# Fitting a minibinder to a mycobacterial type VII secretion target

A site built from helices presents greasy, polar and charged side chains at close quarters. A binder must cover the nonpolar surface with groups of matching shape, while compensating any polar group that it takes out of water. Here that problem is posed by a type VII secretion target from Mycobacteroides, and the binder is a 76-residue miniprotein.

The target sequence, which may be one domain of the protein, is: MTDLEVDLGLLPNHANAHGEVAGSYQQWASGGDAHVSDVQNTHGEVAGAFAAKLQTLQAARQERGNQGAERHQGVQQAITGTLKDFSEGVEQSVDKYKRVSEGM

The starting binder is: NALVDFVKHMIPLIKKEMESPIDGDLTDAMADALLDFIEENMLDDDDDDDDDDKKEKKKVVKKAKKIIKKLKKKKQ

Predicted structure:
């Protein structure tokens, strides 16, 4: 209905979503090991050179999956840090205001 | 025969990865690796195949190429 009802309270949900995407990248990266094992266990003699190529692709998959996870964890950490900095700034302003009013 | 069984095994794996790819370049590379395997091992003259095996081999090869081509186009 109105976008004005969306507030800073949704930023933790965005941070959590990035963490979940990071976990999905890690899970995807690990899944390639299962593919290599599956091919070797079921068709290893026939698959031959394909299994070797799949191992090379698994190394690249691991690297790219880890990089994707790091990017999303980095965004999650940036959002969390921004929320922490905002909360600390508000706290400091409230404390400063209290000192001024009490000193009167 | 065993080659046909291997390609039949790989088709659903590649389809699953290509339908929800986290990294499309790597799933494309895996699909291309299967196509290269087919070209290196299944499209040569077959000394041991009979007519039924040859027909099934061509059918499976056509199916694999069709699915991979369709999935690569869909991702664009």
């Amino acid at each position: 209905m109105t976008d004005l009802e969306v507030d800073l309270g949704l930023l933790p949900n965005h941070a959590n979503a990035h963490g979940e995407v990071a976990g999905s990248y890690q899970q995807w990266a690990s899944g390639g090991d299962a593919h290599v094992s599956d091919v070797q266990n079921t068709h290893g003699e026939v698959a031959g050179a394909f299994a070797a190529k799949l191992q090379t692709l698994q190394a690249a998959r691991q690297e790219r999956g880890n990089q994707g996870a790091e990017r999303h964890q980095g965004v999650q950490q940036a959002i969390t840090g921004t929320l922490k900095d905002f909360s600390e700034g508000v706290e400091q302003s409230v404390d400063k205001y209290k000192r001024v009013s009490e000193g009167m | 025969n065993a080659l046909v069984d291997f390609v039949k095994h790989m088709i659903p794996l590649i389809k699953k990865e290509m339908e929800s790819p986290i990294d499309g370049d790597l799933t494309d590379a895996m699909a291309d690796a299967l196509l290269d395997f087919i070209e290196e091992n299944m499209l040569d003259d077959d000394d041991d195949d009979d007519d039924d095996d040859k027909k099934e081999k061509k059918k499976v090869v056509k199916k694999a190429k069709k699915i991979i081509k369709k999935l690569k186009k869909k991702k664009q």

All structures and binding outcomes here come from computational prediction, and none from experiment. Each trial mutates the binder and compares it with the parent sequence, the best design up to that point. The starting design cannot be placed reliably on the target.

## 1. E17Q

The E17Q variant is predicted to bind less strongly than the parent sequence. The mutation removes a negative charge from the binder's first helix while keeping the side chain's length. Neither design has a dependable placement, so contacts cannot explain the loss.

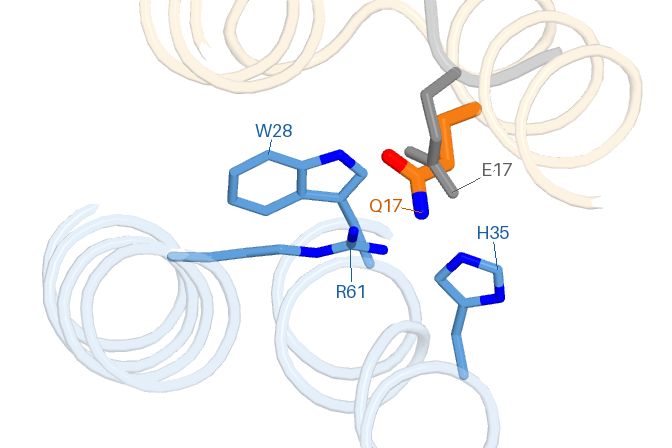
E17Q near target W28, H35 and R61, with the old side chain in gray, the new one in orange and target residues in blue. The close-ups each come from a single predicted structure, whose polar contacts are dashed; a bond that most other predictions lack is treated as absent in the text.

## 2. F6R

The predicted outcome of F6R is a loss of binding. An aromatic ring in the first helix gives way to a flexible cation, which is costly to bury. That cost may matter, but the binder's position remains too uncertain to tell.

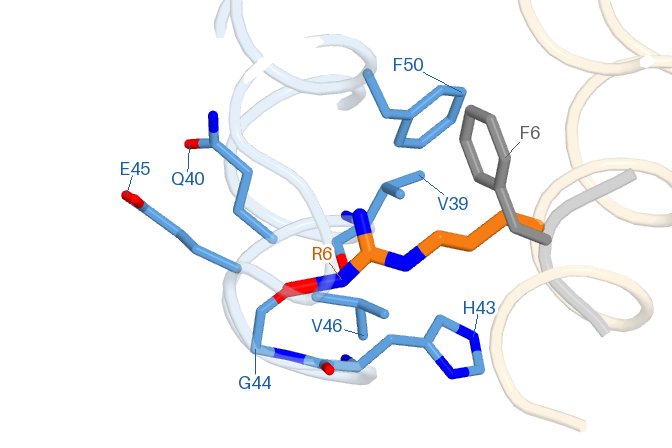
F6R near target V39, H43, V46 and F50, with the old binder laid onto the new pose.

## 3. E17R

Consider E17R. Relative to the parent sequence, the computed affinity is lowered, and the complex is still ill defined. Both neutralizing and reversing this charge are unfavorable, which suggests that the carboxylate is useful.

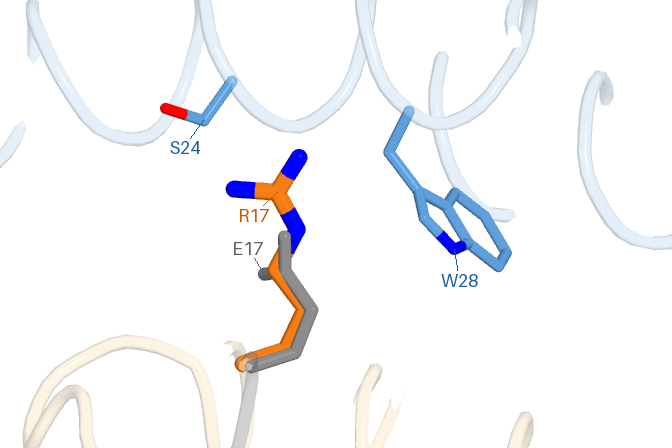
E17R near target S24 and W28, with the old binder superposed on the new pose.

## 4. E17Q and F37Y

With E17Q and F37Y together, the binder is expected to bind less strongly than the parent sequence. F37Y adds a hydroxyl to a ring in the second helix. No trustworthy contacts emerge, and since E17Q is unfavorable alone, the tyrosine's own effect is unknown.

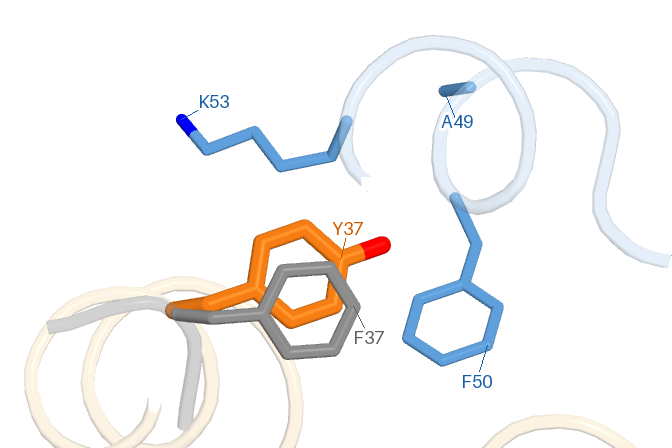
F37Y near target A49, F50 and K53, with the old binder laid onto the new pose.

## 5. F6L and A33L

The modelled outcome of F6L with A33L is no real change in binding. The variant does, however, take up a definite position. Binder L6 lies against target V39, H43, A47 and F50, while L33, in the second helix, meets target F50, K53 and L54. The unchanged result could hide opposing effects, and the parent sequence is retained.

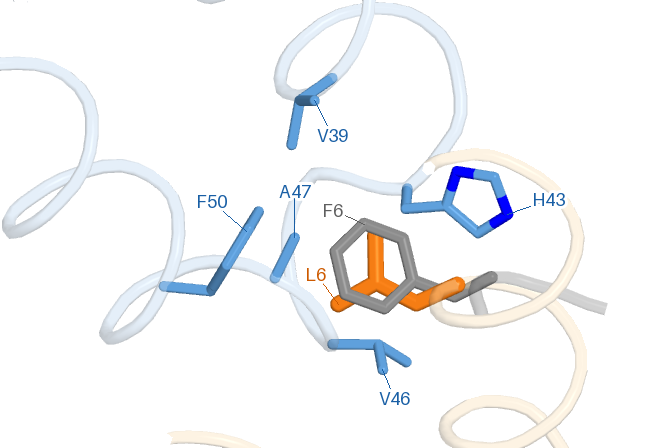
F6L beside target V39, H43, V46, A47 and F50.

## 6. E17Y and L34N

Consider E17Y with L34N. The predicted affinity falls below that of the parent sequence. The first helix loses a carboxylate, and the second trades a hydrophobic side chain for a small amide less suited to helices. Without a credible placement, the loss cannot be assigned to either.

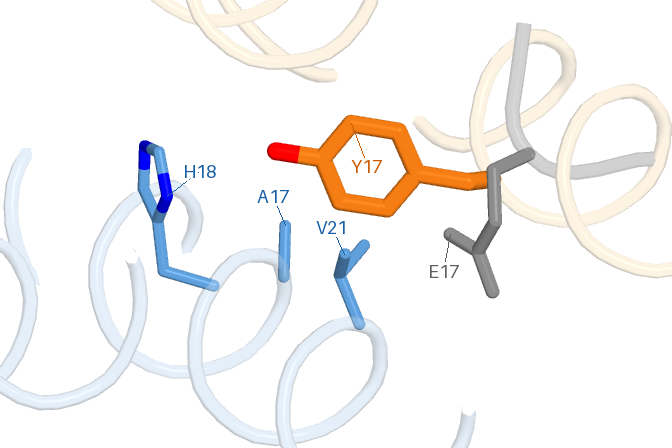
E17Y near target A17, H18 and V21, with the old binder superposed on the new pose.

## 7. A33L

A33L alone is predicted to bind more strongly than the parent sequence. The previously unplaced binder now settles with L33 against target F50, K53 and L54. Leucine reaches well beyond alanine's methyl group, and probably buries nonpolar surface on the ring, the target's leucine and the hydrocarbon stem of the lysine. By implication, F6L offsets this benefit in trial 5. The A33L variant becomes the parent sequence.

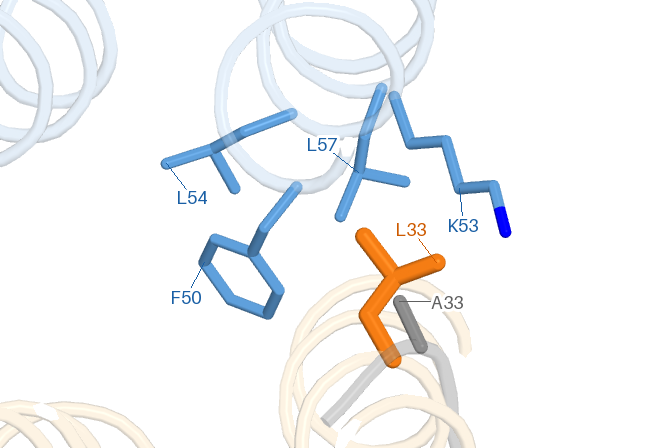
A33L beside target F50, K53, L54 and L57.

## 8. F37M

The computed outcome of F37M is a large loss of binding. In the parent sequence, binder F37 rests on target F50; with methionine, the whole binder loses its reliable placement. Methionine is also hydrophobic, so the site appears to need the broad, rigid face of a ring.

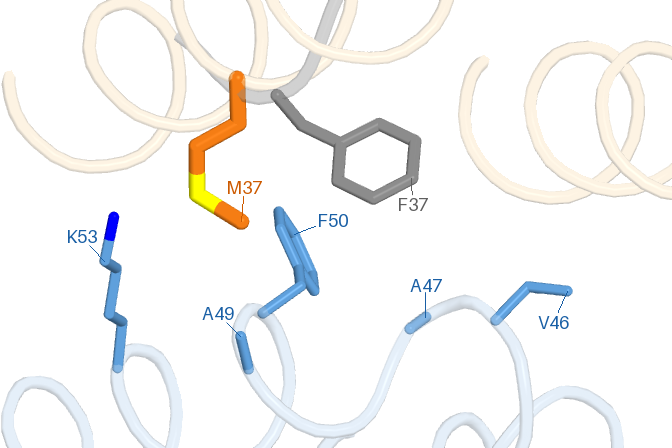
F37M near target V46, A47, F50 and K53, with the variant laid onto the earlier design's pose.

## 9. L13I and I22K

Consider L13I with I22K. Relative to the parent sequence, the predicted affinity is raised. Binder position 13, in the first helix, touches target H35 with either isomer. In the loop, K22 keeps the isoleucine's contacts with target S24, Y25 and W28 and adds a hydrogen bond to S24. Lysine plausibly suits this spot by combining a nonpolar stem with a polar tip, although this trial cannot apportion the gain. Both mutations enter the parent sequence.

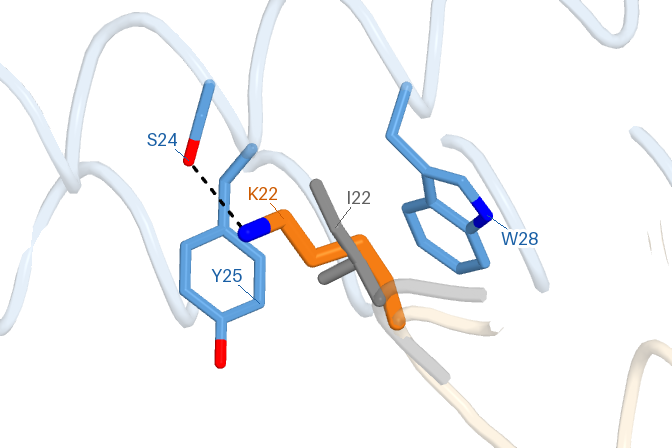
I22K beside target S24, Y25 and W28.

## 10. M10A

The M10A variant binds less strongly than the parent sequence in the prediction. Binder M10 extends from the first helix to target F50, whereas alanine makes no lasting contact. The truncation probably leaves a gap beside the ring.

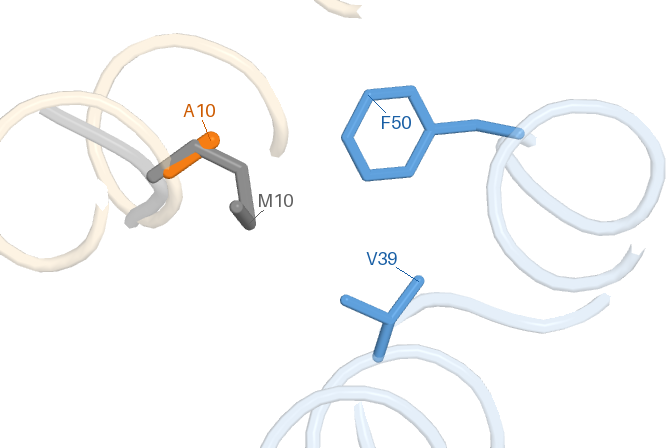
M10A near target V39 and F50.

## 11. M30H

The expected outcome of M30H is a loss of binding. From the second helix, binder M30 spans target H35 and L54. Histidine keeps only L54, and the hydrogen bond from binder E17 to target H35 also disappears. A stiff, polar ring seems to fit less well here than a pliable nonpolar chain.

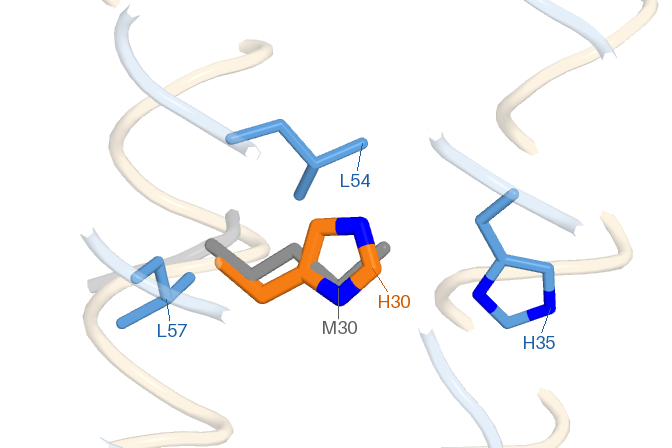
M30H near target H35, L54 and L57.

## 12. L26I

Consider L26I. The modelled affinity rises above that of the parent sequence. Early in the second helix, binder L26 contacts target W28, A60, R61 and R64. Isoleucine keeps these and adds L57, while neighboring binder D25 gains a salt bridge to target R64. Moving the branch toward the backbone may improve the local fit, though neither new contact is shown to be the cause. L26I is carried forward.

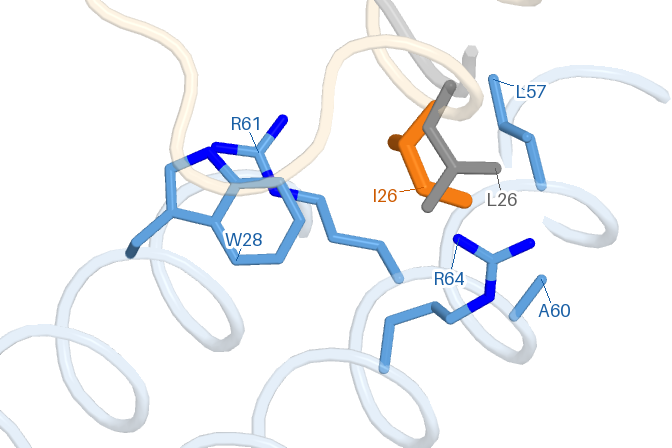
L26I among target W28, L57, A60, R61 and R64.

## 13. F6L

F6L, now made alone, is predicted to bind less strongly than the parent sequence. Binder F6 covers target V39, H43, A47 and F50, and leucine lets go of V39. Farther off, binder M30 parts from target H35 and binder L33 from target F50. The larger ring may help seat both helices, in keeping with trials 5 and 7.

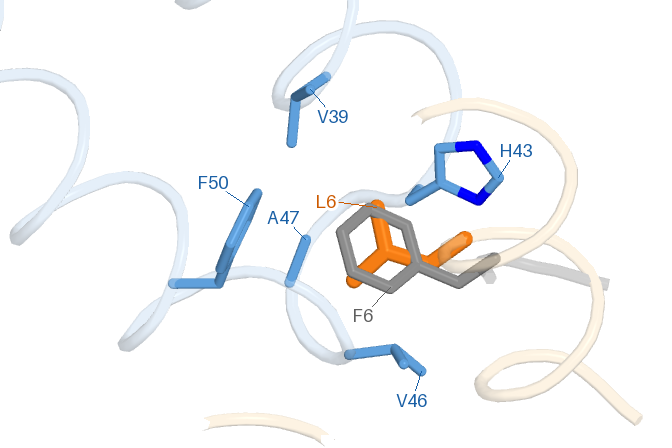
F6L among target V39, H43, V46, A47 and F50.

## 14. D25E

The predicted outcome of D25E is no real change in binding. Glutamate preserves the salt bridge to target R64 and also lies against that side chain. Either acid evidently reaches the flexible arginine, and the parent sequence keeps D25.

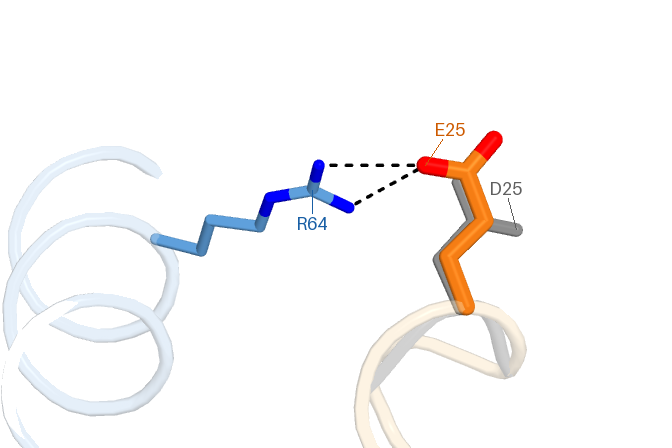
D25E beside target R64.

## 15. D49E

Consider D49E. The computed affinity is neither clearly raised nor lowered, and the parent sequence stands. This binder loop position has no persistent target contact with either acid. The salt bridge from binder D25 to target R64 lapses for no evident reason, suggesting that little depends on it.

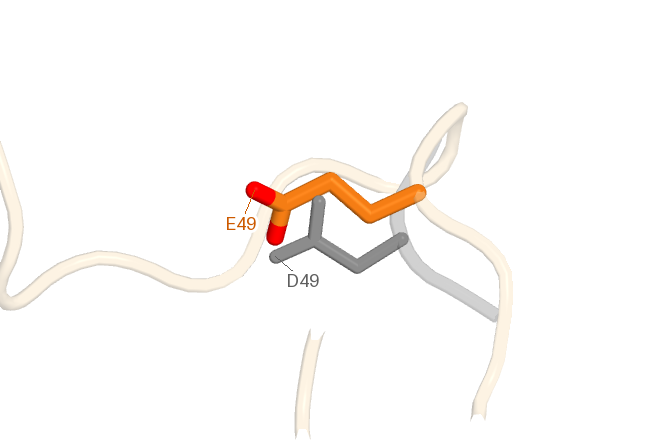
D49E, with no target residue close enough to be drawn.

## 16. F6L and K22I

The variant with F6L and K22I is predicted to bind far less strongly than the parent sequence. Binder L6 retains the ring's partners this time, including target V39, yet the contacts of binder M30 with target H35 and binder L33 with target F50 again vanish. Binder I22 still touches target S24, Y25 and W28 but cannot make the lysine's hydrogen bond. The loss exceeds that of F6L alone, which argues that K22 contributes, probably through its polar tip.

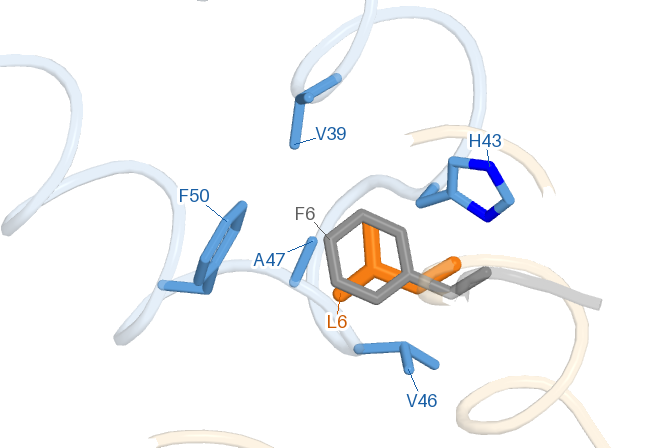
F6L next to target V39, H43, V46, A47 and F50.

## 17. D23A and I26V

The modelled outcome of D23A with I26V is essentially unchanged binding. In the binder's loop, alanine gives up D23's contacts with target W28 and R64, including the salt bridge to R64. Binder V26 keeps target A60 and R61 but leaves W28, L57 and R64. Meanwhile, binder E17 gains a hydrogen bond to target W28. This may compensate, or the lost contacts may be worth little. Neither mutation is kept.

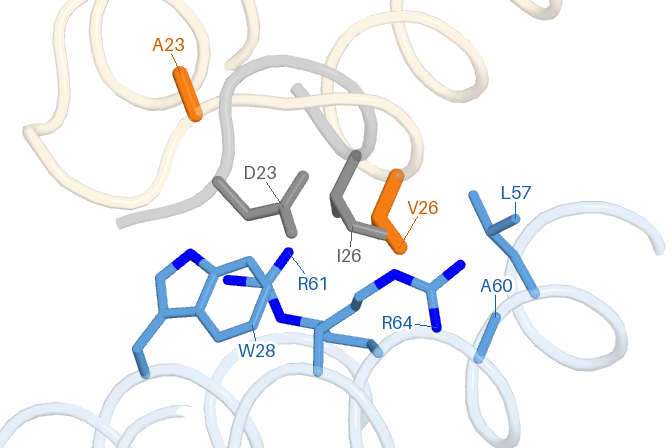
I26V and D23A near target W28, L57, A60, R61 and R64.

## 18. F37L

Consider F37L. Relative to the parent sequence, the expected affinity is lowered. Binder F37 lies on target A47 and F50, whereas leucine only grazes F50, and binder M30 loses contact with target H35. As with methionine, an aliphatic side chain seems unable to replace the ring's broad contact.

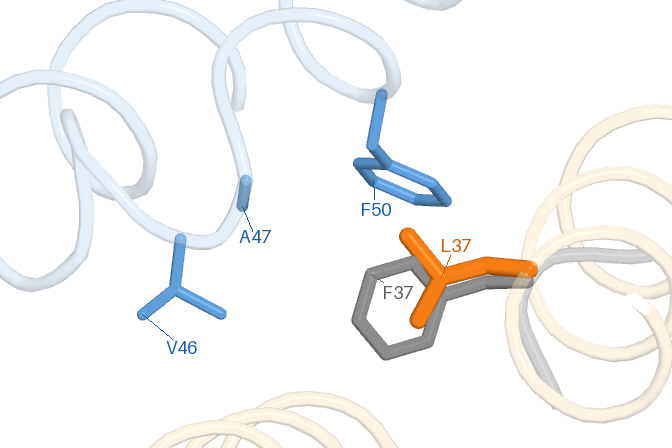
F37L near target V46, A47 and F50.

## 19. E40D

The E40D variant is predicted to bind about as strongly as the parent sequence. Binder E40, in the second helix, forms a salt bridge with target K53 that the shorter aspartate does not sustain. Such ion pairs often yield little because water competes for both charges, which may apply here. E40 is retained.

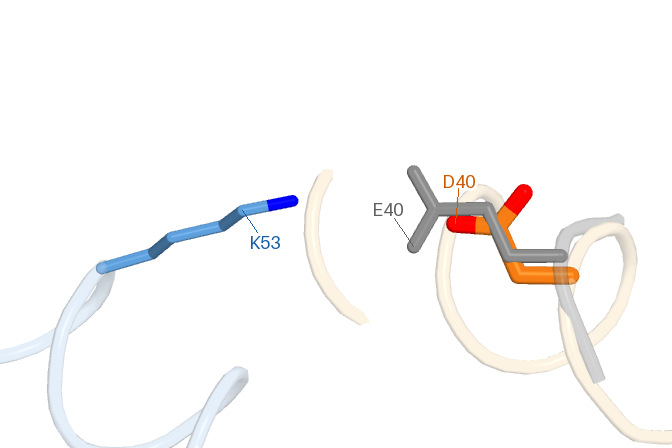
E40D near target K53.

## The resulting design

The best design is the one from trial 12, carrying L13I, I22K, L26I and A33L. It has a confidently modelled interface and is predicted to bind far better than the starting design.

Its sequence is: NALVDFVKHMIPIIKKEMESPKDGDITDAMADLLLDFIEENMLDDDDDDDDDDKKEKKKVVKKAKKIIKKLKKKKQ

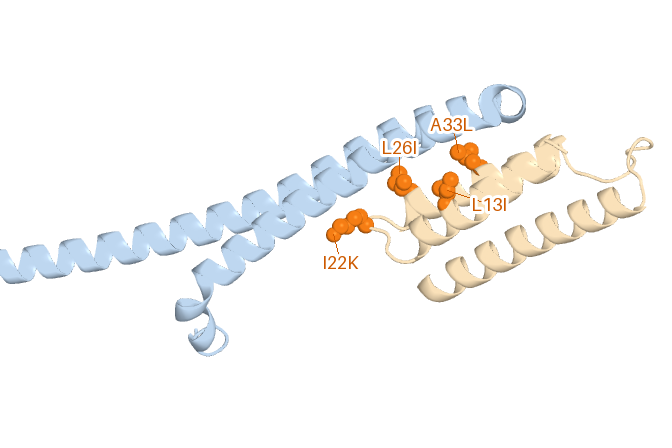
The whole final complex, with the target in pale blue, the binder in pale orange and side chains that differ from the start as orange spheres.

## What this target wants from a binder

The predictions favor nonpolar packing around target F50, supplied by binder F6, M10, L33, L34 and F37. They prefer phenylalanine at 6 and 37, the reach of methionine at 10, and leucine over alanine at 33. Nearby, methionine at binder position 30 spans target H35 and L54.

Toward target W28, the predictions favor lysine at binder position 22, which both packs and hydrogen-bonds to target S24, and isoleucine over leucine at 26. Glutamate is preferred at 17, where it finally hydrogen-bonds to target H35 and pairs with target R61, although its replacements were tested only in poorly placed designs. The salt bridges from binder D23, D25 and E40 appear more dispensable.

The changes to avoid, by these predictions, are replacing either phenylalanine with an aliphatic residue, truncating M10, putting histidine at 30, and removing the polar tip at 22 or the acid at 17.